The starting design, an antibody Fv, sits against a helix of Clostridium Cmr5, a CRISPR type III-B/RAMP module-associated protein.

Starting design: VH: QITLKESGPTLVKPTQTLTLTCTFSGFSLTDDTYLESWIRQPPGKALEWLASIHGKSLKYYNPSLKSRLTVTKDTSKNQVVLTMTNMDPVDTATYYCARDGDPYSEYWGQGTLVTVSS VL: DIQMTQSPSSLSTSVGDRVTITCRASQDVYDNLAWYQQKPGKAPKLLIYDATNLQSGVASRFSGSGSGTDFTFTISSLQPEDVATYFCQQLESDAYTFGQGTKLEIK

Target: MNKREIEKQIPIAIDLIDEFMKKKKFLKKDDKEDDKKLKGIAKEYKGYISNFGASIIQSGLLSTVAFFEANDSKSKSDKQVLMDLILKVVDIYNEKQLEWKNNSPFLHYILENNNKQTEEEVINAAIAVKLAMRVFKFTENSES

A model of the two together, with the target as the first chain:
Amino acid sequence: MNKREIEKQIPIAIDLIDEFMKKKKFLKKDDKEDDKKLKGIAKEYKGYISNFGASIIQSGLLSTVAFFEANDSKSKSDKQVLMDLILKVVDIYNEKQLEWKNNSPFLHYILENNNKQTEEEVINAAIAVKLAMRVFKFTENSES
Amino acid sequence: QITLKESGPTLVKPTQTLTLTCTFSGFSLTDDTYLESWIRQPPGKALEWLASIHGKSLKYYNPSLKSRLTVTKDTSKNQVVLTMTNMDPVDTATYYCARDGDPYSEYWGQGTLVTVSS
Amino acid sequence: DIQMTQSPSSLSTSVGDRVTITCRASQDVYDNLAWYQQKPGKAPKLLIYDATNLQSGVASRFSGSGSGTDFTFTISSLQPEDVATYFCQQLESDAYTFGQGTKLEIK
Repeated sequence: MNKREIEKQIPIAIDLIDEFMKKKKFLKKDDKEDDKKLKGIAKEYKGYISNFGASIIQSGLLSTVAFFEANDSKSKSDKQVLMDLILKVVDIYNEKQLEWKNNSPFLHYILENNNKQTEEEVINAAIAVKLAMRVFKFTENSES
Repeated sequence: QITLKESGPTLVKPTQTLTLTCTFSGFSLTDDTYLESWIRQPPGKALEWLASIHGKSLKYYNPSLKSRLTVTKDTSKNQVVLTMTNMDPVDTATYYCARDGDPYSEYWGQGTLVTVSS
Repeated sequence: DIQMTQSPSSLSTSVGDRVTITCRASQDVYDNLAWYQQKPGKAPKLLIYDATNLQSGVASRFSGSGSGTDFTFTISSLQPEDVATYFCQQLESDAYTFGQGTKLEIK
């Protein structure tokens, strides 16, 4: 929404994506670990991030987060990785100081904070993540 | 040829603020994507992680100490700085800085003993 | 944060013996675990990264295994120079916690 606010979050998102790649969070289950640092983000994540932002506008924040944190989505690429990434950008940029003790941390956060300000913060963070991903390489996976 | 060196006071009085500086040689912090960390070890005790900084913007703190800790990176001086407020005799320890490398390098400073005493 | 429980806290054994040290995480850390050796008066030295990978320049008698929450560090044949304290560290969460250490001595 606010172009200046989004641009301030891009460096945070870039650093988080780099950390996630070094922790092998964007990898498919059958990729070799030693080769994974030079690969990229599984290409599903390009679709996931685009659909996340659009879904908030169309269906609302709570419905979107509940859908994206659903357990059955782990079969190909883990949507939880993207949820964790976006929530971390929100947390760090807006100084929320969240505790990460739940299996569905984003959903739990939204259940307590479902308001227009939170929606704007989440949309801004998601756009920053989408823009930050463009700095990195995307890879094909076996079931793409 | 990458080296790290801790510098700062070796004696601090209770309630004072400790500032420790880690100076890097042979490596530039300007475009750094590595993890820099501060770790301490009380005499004869376990290693305790204090704080880390990843890249330009990600800062992580030991939750039990986070109200007392600040980590910063000064790229113009090629330094990572730790500030720890309200020092107490139980904080007497050797303080190390380290850089965890991706994936096959790791560097530690030699450590600096900080004694907190009246 | 993730608690790291290391066992045993100390052990004493003979040159040539097999040494096994374990580390348990309170939560899944995947393979984001490191093993360090620390000799008295020195900074720690990385031996094993990503749970199983031997750091360059480290002797092949050292090895690591495990994933998730249960990890094992092994010295296949203890040498006199291996007298040290050994630490595990998890690198998965935002609080990069260490185990409490294992002091290894020779009888």

Numbering is sequential along each chain; binder residues carry VH or VL, and unlabelled residues are the target's. CDR-H2 lies along D15, L16, D18 and E19, CDR-H1 and CDR-H3 meet K22, and acidic VL residues pair with K24, K25 and K88. Structures and outcomes are computed, not measured, with each effect reflecting how a prediction model rates the interface.

## Candidate 1

Q: VH T33 hydrogen-bonds to K22; VL D94 pairs with K88 near E19. What does VH T33D/VL D94E do?

A: It ranks far worse. No reliable pose emerges, so contacts cannot explain why.

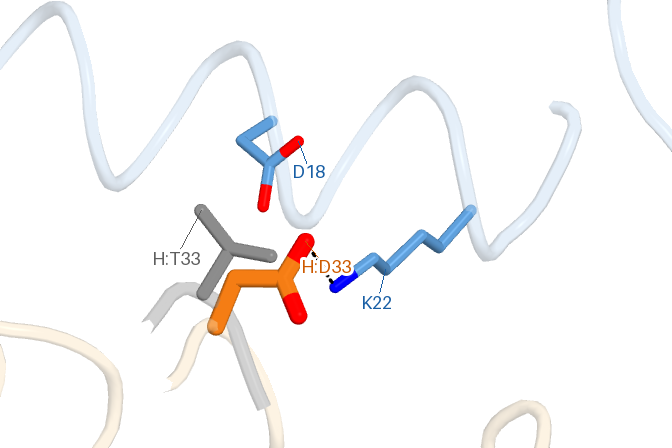
VH T33D beside D18 and K22, with the old side chain gray, the new orange and target residues blue. Only one of the repeated predictions is pictured each time, with dashes for its possible hydrogen bonds; the text counts only contacts that most of the models share.

## Candidate 2

Q: VH T33G/Y60R replaces hydrogen-bond partners of K22 and E19, respectively. How does it fare?

A: It ranks better and becomes the baseline. VH G33 keeps the backbone bond to K22, which needs no side chain. VH R60 forms a salt bridge with E19, plausibly outweighing repulsion from nearby K88.

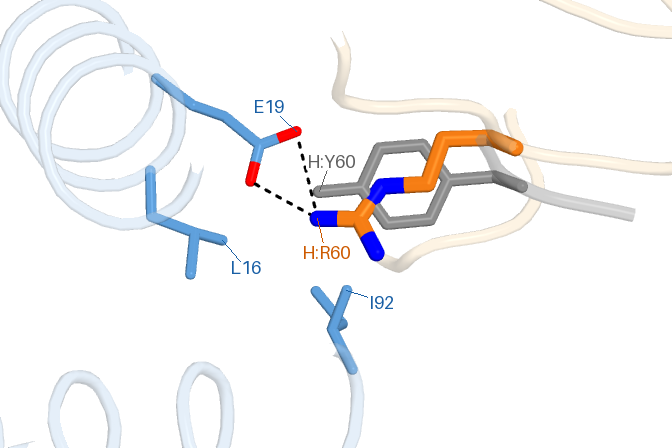
VH Y60R with L16, E19 and I92.

## Candidate 3

Q: VH K56 bonds to D15 through its backbone, and VL Y30 grazes K25. What about VH K56M/VL Y30D?

A: Predicted binding is essentially unchanged, and the baseline stays. VH M56 only brushes D15 and VL D30 has no lasting contact, suggesting neither adds much here.

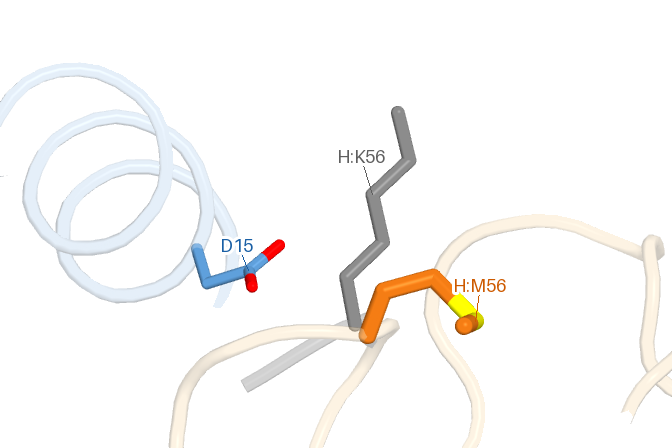
VH K56M beside D15.

## Candidate 4

Q: VH H54 contacts D18 and E19, VH K56 and VH S57 bond to D15, and VL T52 has no steady partner. What follows VH H54Y/K56M/S57V/VL T52D?

A: These swaps are predicted to boost binding and are carried forward. VH Y54 lies across D15, D18 and E19, hydrogen-bonding to the last two. VH M56 covers P11, I14 and D15, VH V57 meets P11 and I12, and VL D52 stays free. Added nonpolar packing probably outweighs the lost VL salt bridges to K24.

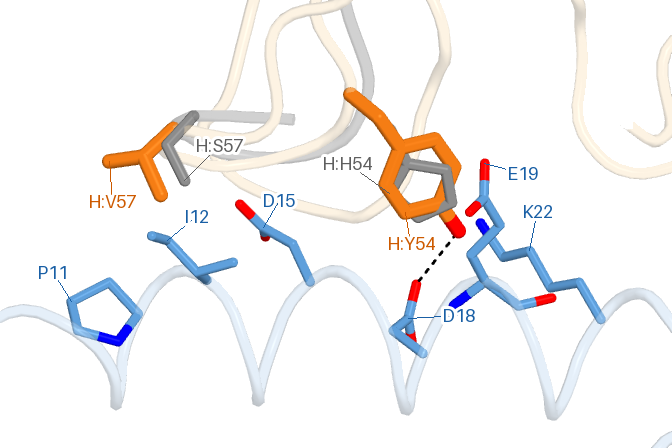
VH H54Y/S57V with P11, I12, D15, D18 and E19.

## Candidate 5

Q: VH Y54 spans D15, D18 and E19, while VL L91, VL E92 and VL Y96 engage K23, K25 and E19. How does VH Y54D/VL L91I/E92Q/Y96E compare?

A: It ranks far worse, without a dependable pose. New carboxylates beside an acidic patch may be repelled.

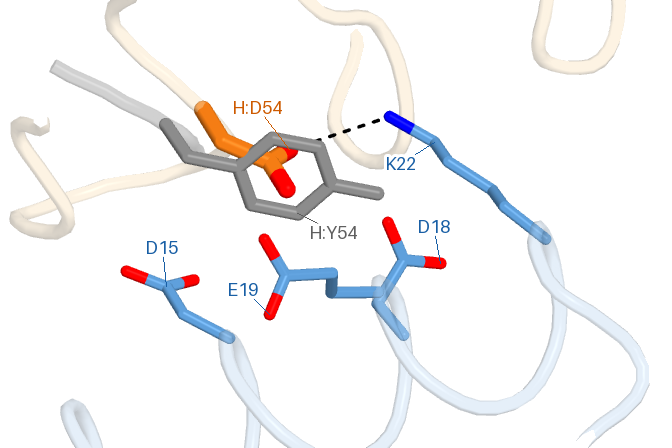
VH Y54D among D15, D18 and E19.

## Candidate 6

Q: VH G55 skims D15, and VH L58 rests against D15, L16 and I92. What comes of VH G55H/L58K?

A: Predicted binding diminishes sharply, and the binder's placement is uncertain. Histidine may crowd the loop, while lysine would bring charge to a partly nonpolar surface.

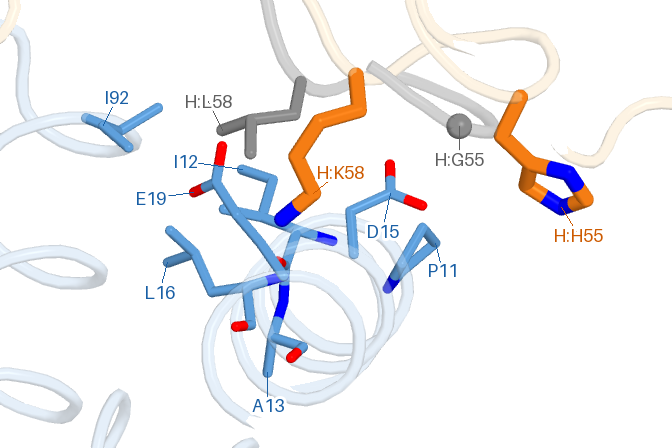
VH G55H/L58K laid onto the baseline pose near D15, L16 and I92.

## Candidate 7

Q: VH Y54 covers the acidic patch, VH G55 borders D15, and VH V57 touches P11 and I12. Where does VH Y54N/G55Y/V57K rank?

A: Far worse, with no trustworthy pose. Losing both aromatic and aliphatic packing is one possible cause.

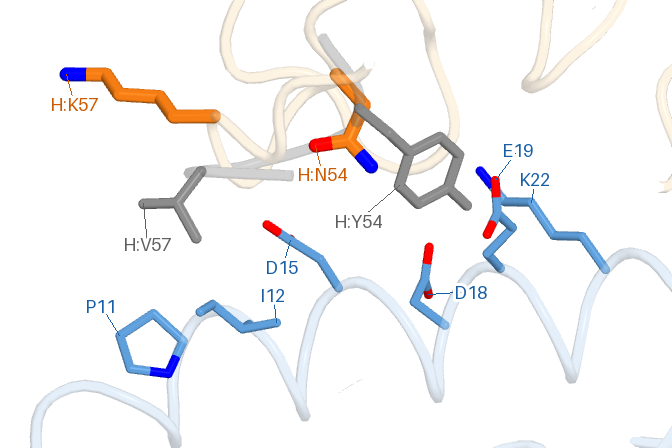
VH Y54N/V57K laid onto the baseline pose near P11, I12 and E19.

## Candidate 8

Q: VH Y54W/V57Y/VL Y96H enlarges the residues over the acidic patch and P11, and replaces a hydrogen-bond partner of E19. What happens?

A: The candidate ranks worse. VH W54 reaches K22 and VH Y57 meets P11 and D15, but VH M56 loses its packing and VL H96 lets go of E19. The larger rings may displace their neighbour.

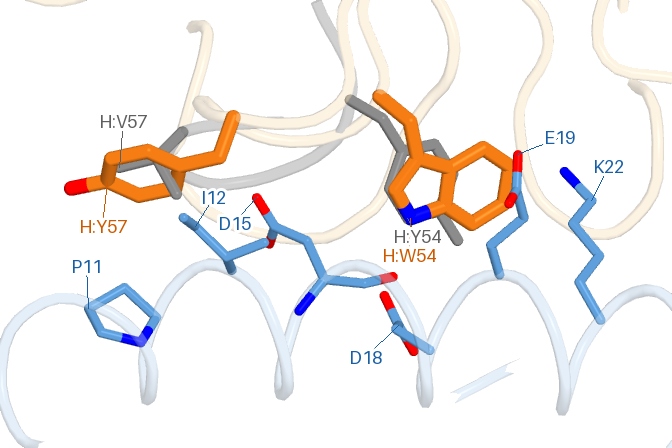
VH Y54W/V57Y with P11, D15, E19 and K22.

## Candidate 9

Q: VH D32 and VL N53 lack steady contacts; VL Y96 bonds to E19. What does VH D32I/VL N53S/Y96P bring?

A: It ranks better and is the new baseline. VH I32 settles against I14 and F136, while neither new VL residue holds the target. The pose shifts: VH Y54 gives up its D18 bond for one to E19, and VL D31 regains K24. Burying the nonpolar patch is a likely benefit, though no swap is tested alone.

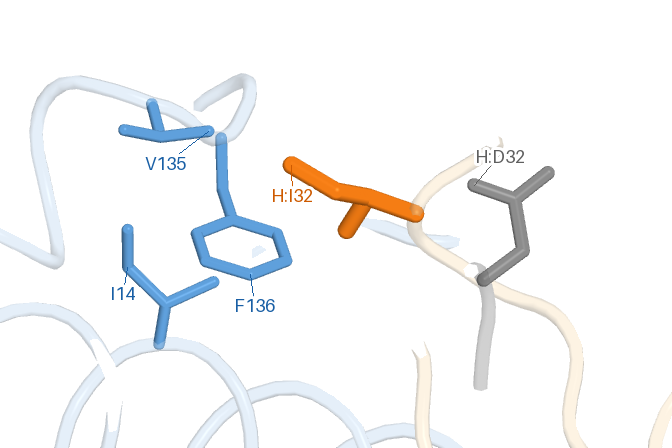
VH D32I with I14, V135 and F136.

## Candidate 10

Q: VH Y54 now contacts D15 and E19, VH M56 covers P11, I14 and D15, and VL D50 pairs with K24. What about VH Y54K/M56I/VL D50Y?

A: This is predicted to diminish binding. VH K54 bridges to D18 but sits near positive K22, VH I56 disengages, and VL Y50 touches K24 and the K22 backbone. The new charge pair apparently cannot repay the lost packing and K24 bridge.

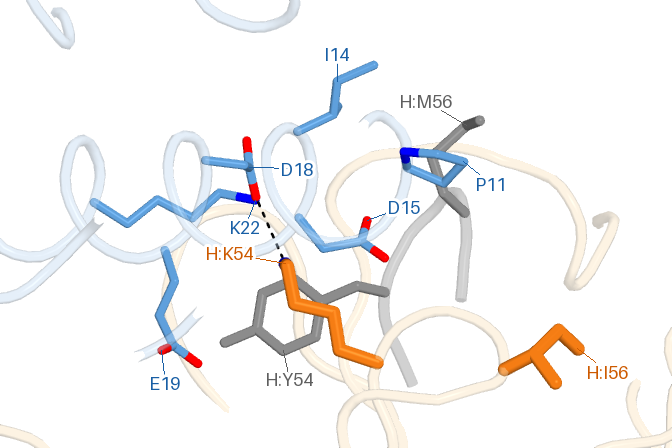
VH Y54K/M56I with P11, I14, D18 and K22.

## Candidate 11

Q: VH L35 leans on K22, VH M56 covers the P11 patch, VH R60 pairs with E19, and VH D102 grazes K39. How does VH L35G/M56T/R60Y/D102E fare?

A: It ranks far worse, and the pose moves. VH G35 loses contact, VH T56 merely skims D15, and VH Y60 hydrogen-bonds to E19. VH E102 finds K22 and K28, seemingly too little to replace the grip on the helix.

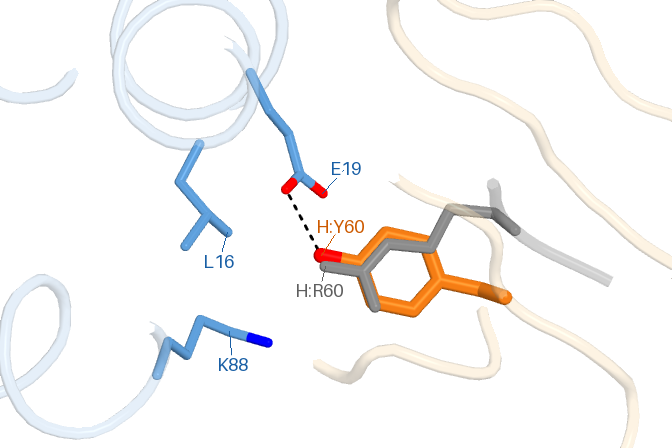
VH R60Y with L16, E19 and K88.

## Candidate 12

Q: VL N32 rests on K23 and hydrogen-bonds to K24; VL L91 brushes K23. What follows VL N32S/L91Y?

A: The design ranks worse. Both new residues only graze the target, and VL D31 loses a salt bridge to K36. Serine may be too short to replace the amide's contacts.

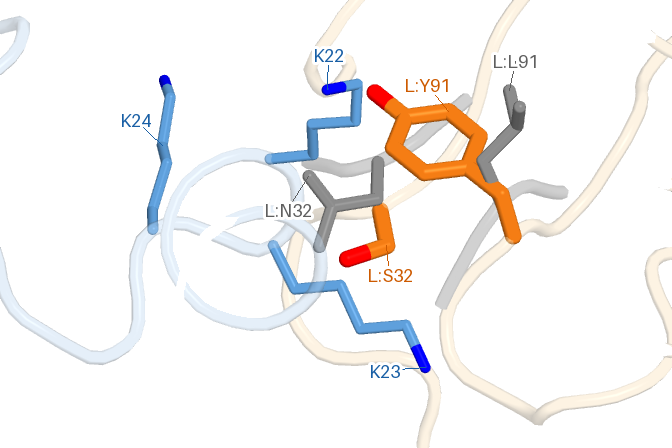
VL N32S/L91Y beside K22, K23 and K24.

## Candidate 13

Q: VH G33 and VH L35 contact K22, while VL D52 lies near the like-charged E33. What does VH G33E/L35D/VL D52K do?

A: Predicted binding falls steeply. VH D35 gains a bridge to K23, but VH E33 scarcely reaches D18 and K22, and VL K52 finds no partner. VH I32 leaves I14 and F136, suggesting that the acids unseat CDR-H1.

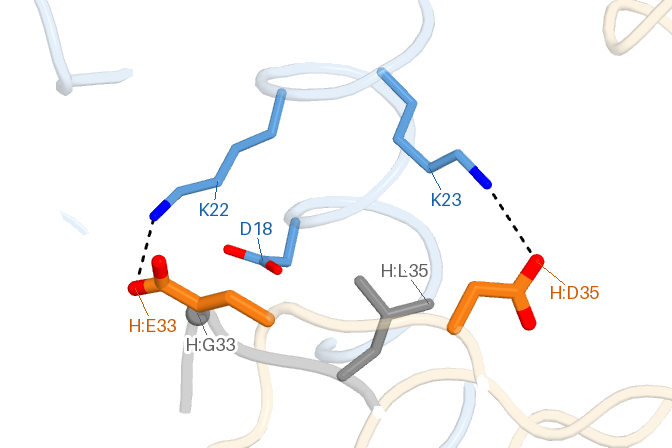
VH G33E/L35D with D18, K22 and K23.

## Candidate 14

Q: VH Y54R/V57L/L58V/VL N32Y changes three residues lining the helix from P11 to E19, plus a partner of K23 and K24. Where does it rank?

A: Far worse. In a shifted pose, VH R54 bridges to E19 near K22, VH L57 and VH V58 meet I12, and VL Y32 bonds to the K23 backbone. Losing backbone bonds to D15 and the VH I32 packing probably costs more than these contacts return.

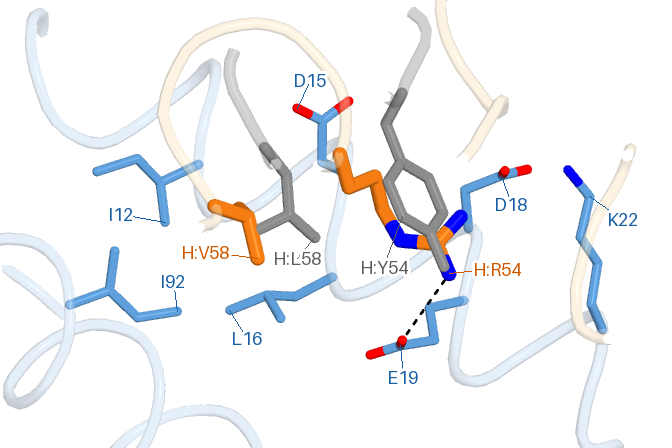
VH Y54R/L58V with I12, D15, L16 and E19.

## Candidate 15

Q: VH I32 covers I14 and F136, VH Y34 skims D18 and K22, and VH L58 holds D15 and L16. What comes of VH I32Y/Y34R/L58H?

A: A large loss of binding is predicted. VH Y32 just brushes D15, VH R34 faces positive K22, and VH H58 touches L16 and I92 without bonding to D15. VH M56 also leaves P11 and I14, so eroded nonpolar packing seems a likely cause.

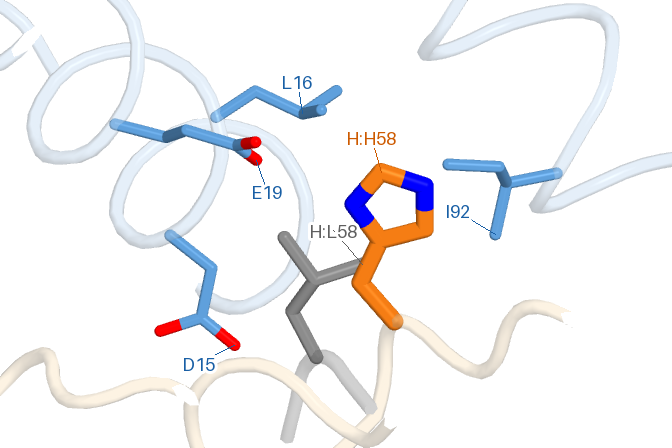
VH L58H with D15, L16 and I92.

## Candidate 16

Q: VH L35 rests on K22, VH Y104 grazes K24, and VL N32 engages K23 and K24. How does VH L35R/Y104S/VL N32E compare?

A: It ranks far worse. Neither new VH residue keeps contact, VL E32 touches K23 without a salt bridge, and VL D31 loses K24. Arginine may be unwelcome beside these lysines.

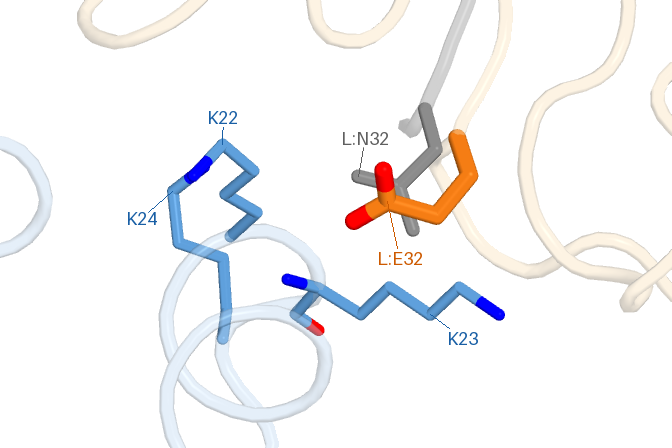
VL N32E beside K22, K23 and K24.

## Candidate 17

Q: VH I32 meets I14 and F136, VH R60 pairs with E19, and VH D102 and VL Y30 brush K39 and K25. What about VH I32P/R60K/D102E/VL Y30L?

A: Modelled binding diminishes greatly. VH K60 keeps the E19 bridge but nears K23, VH E102 rests on K39, and VL L30 is free. VH P32 only skims D18 and V135, so uncovering I14 and F136 plausibly contributes.

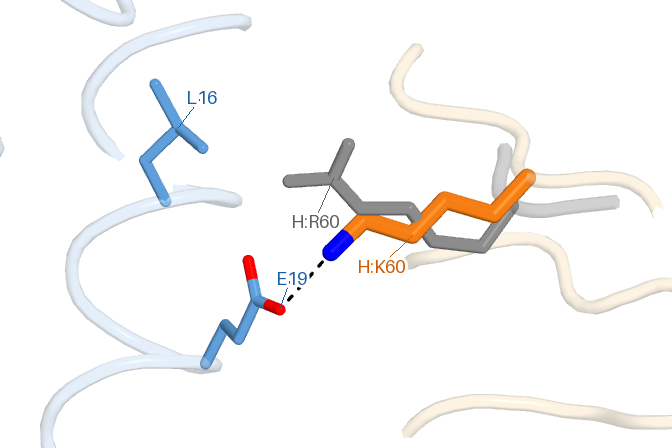
VH R60K with L16 and E19.

## What the target wants

Candidate 9 is the best overall and ranks far better than the start, with a confidently predicted interface. It carries VH D32I/T33G/H54Y/K56M/S57V/Y60R and VL T52D/N53S/Y96P.

Final design: VH: QITLKESGPTLVKPTQTLTLTCTFSGFSLTDIGYLESWIRQPPGKALEWLASIYGMVLKRYNPSLKSRLTVTKDTSKNQVVLTMTNMDPVDTATYYCARDGDPYSEYWGQGTLVTVSS VL: DIQMTQSPSSLSTSVGDRVTITCRASQDVYDNLAWYQQKPGKAPKLLIYDADSLQSGVASRFSGSGSGTDFTFTISSLQPEDVATYFCQQLESDAPTFGQGTKLEIK

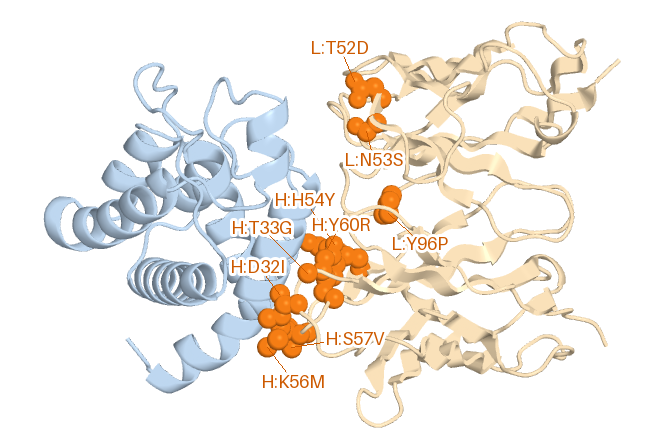
The final complex, with the target pale blue, the binder pale orange and side chains changed from the start as orange spheres.

The predictions favor nonpolar packing around the charged helix: VH I32 on I14 and F136, VH M56 and VH V57 around P11, VH L58 on L16, and VH L35 along K22. They also favor tyrosine at VH 54 and arginine at VH 60 facing E19, with backbone bonds from CDR-H2 to D15 and from a small VH 33 to K22. The lysines from K23 to K25 suit the amide of VL N32 and acids at VL 31, 50, 92 and 94.

Because the swaps come in groups, individual preferences remain inferences. Still, the predictions argue against acids at VH 33, charges at VH 35 or 54, and replacing VH L58. Here, a new salt bridge does not appear to make up for dislodged packing.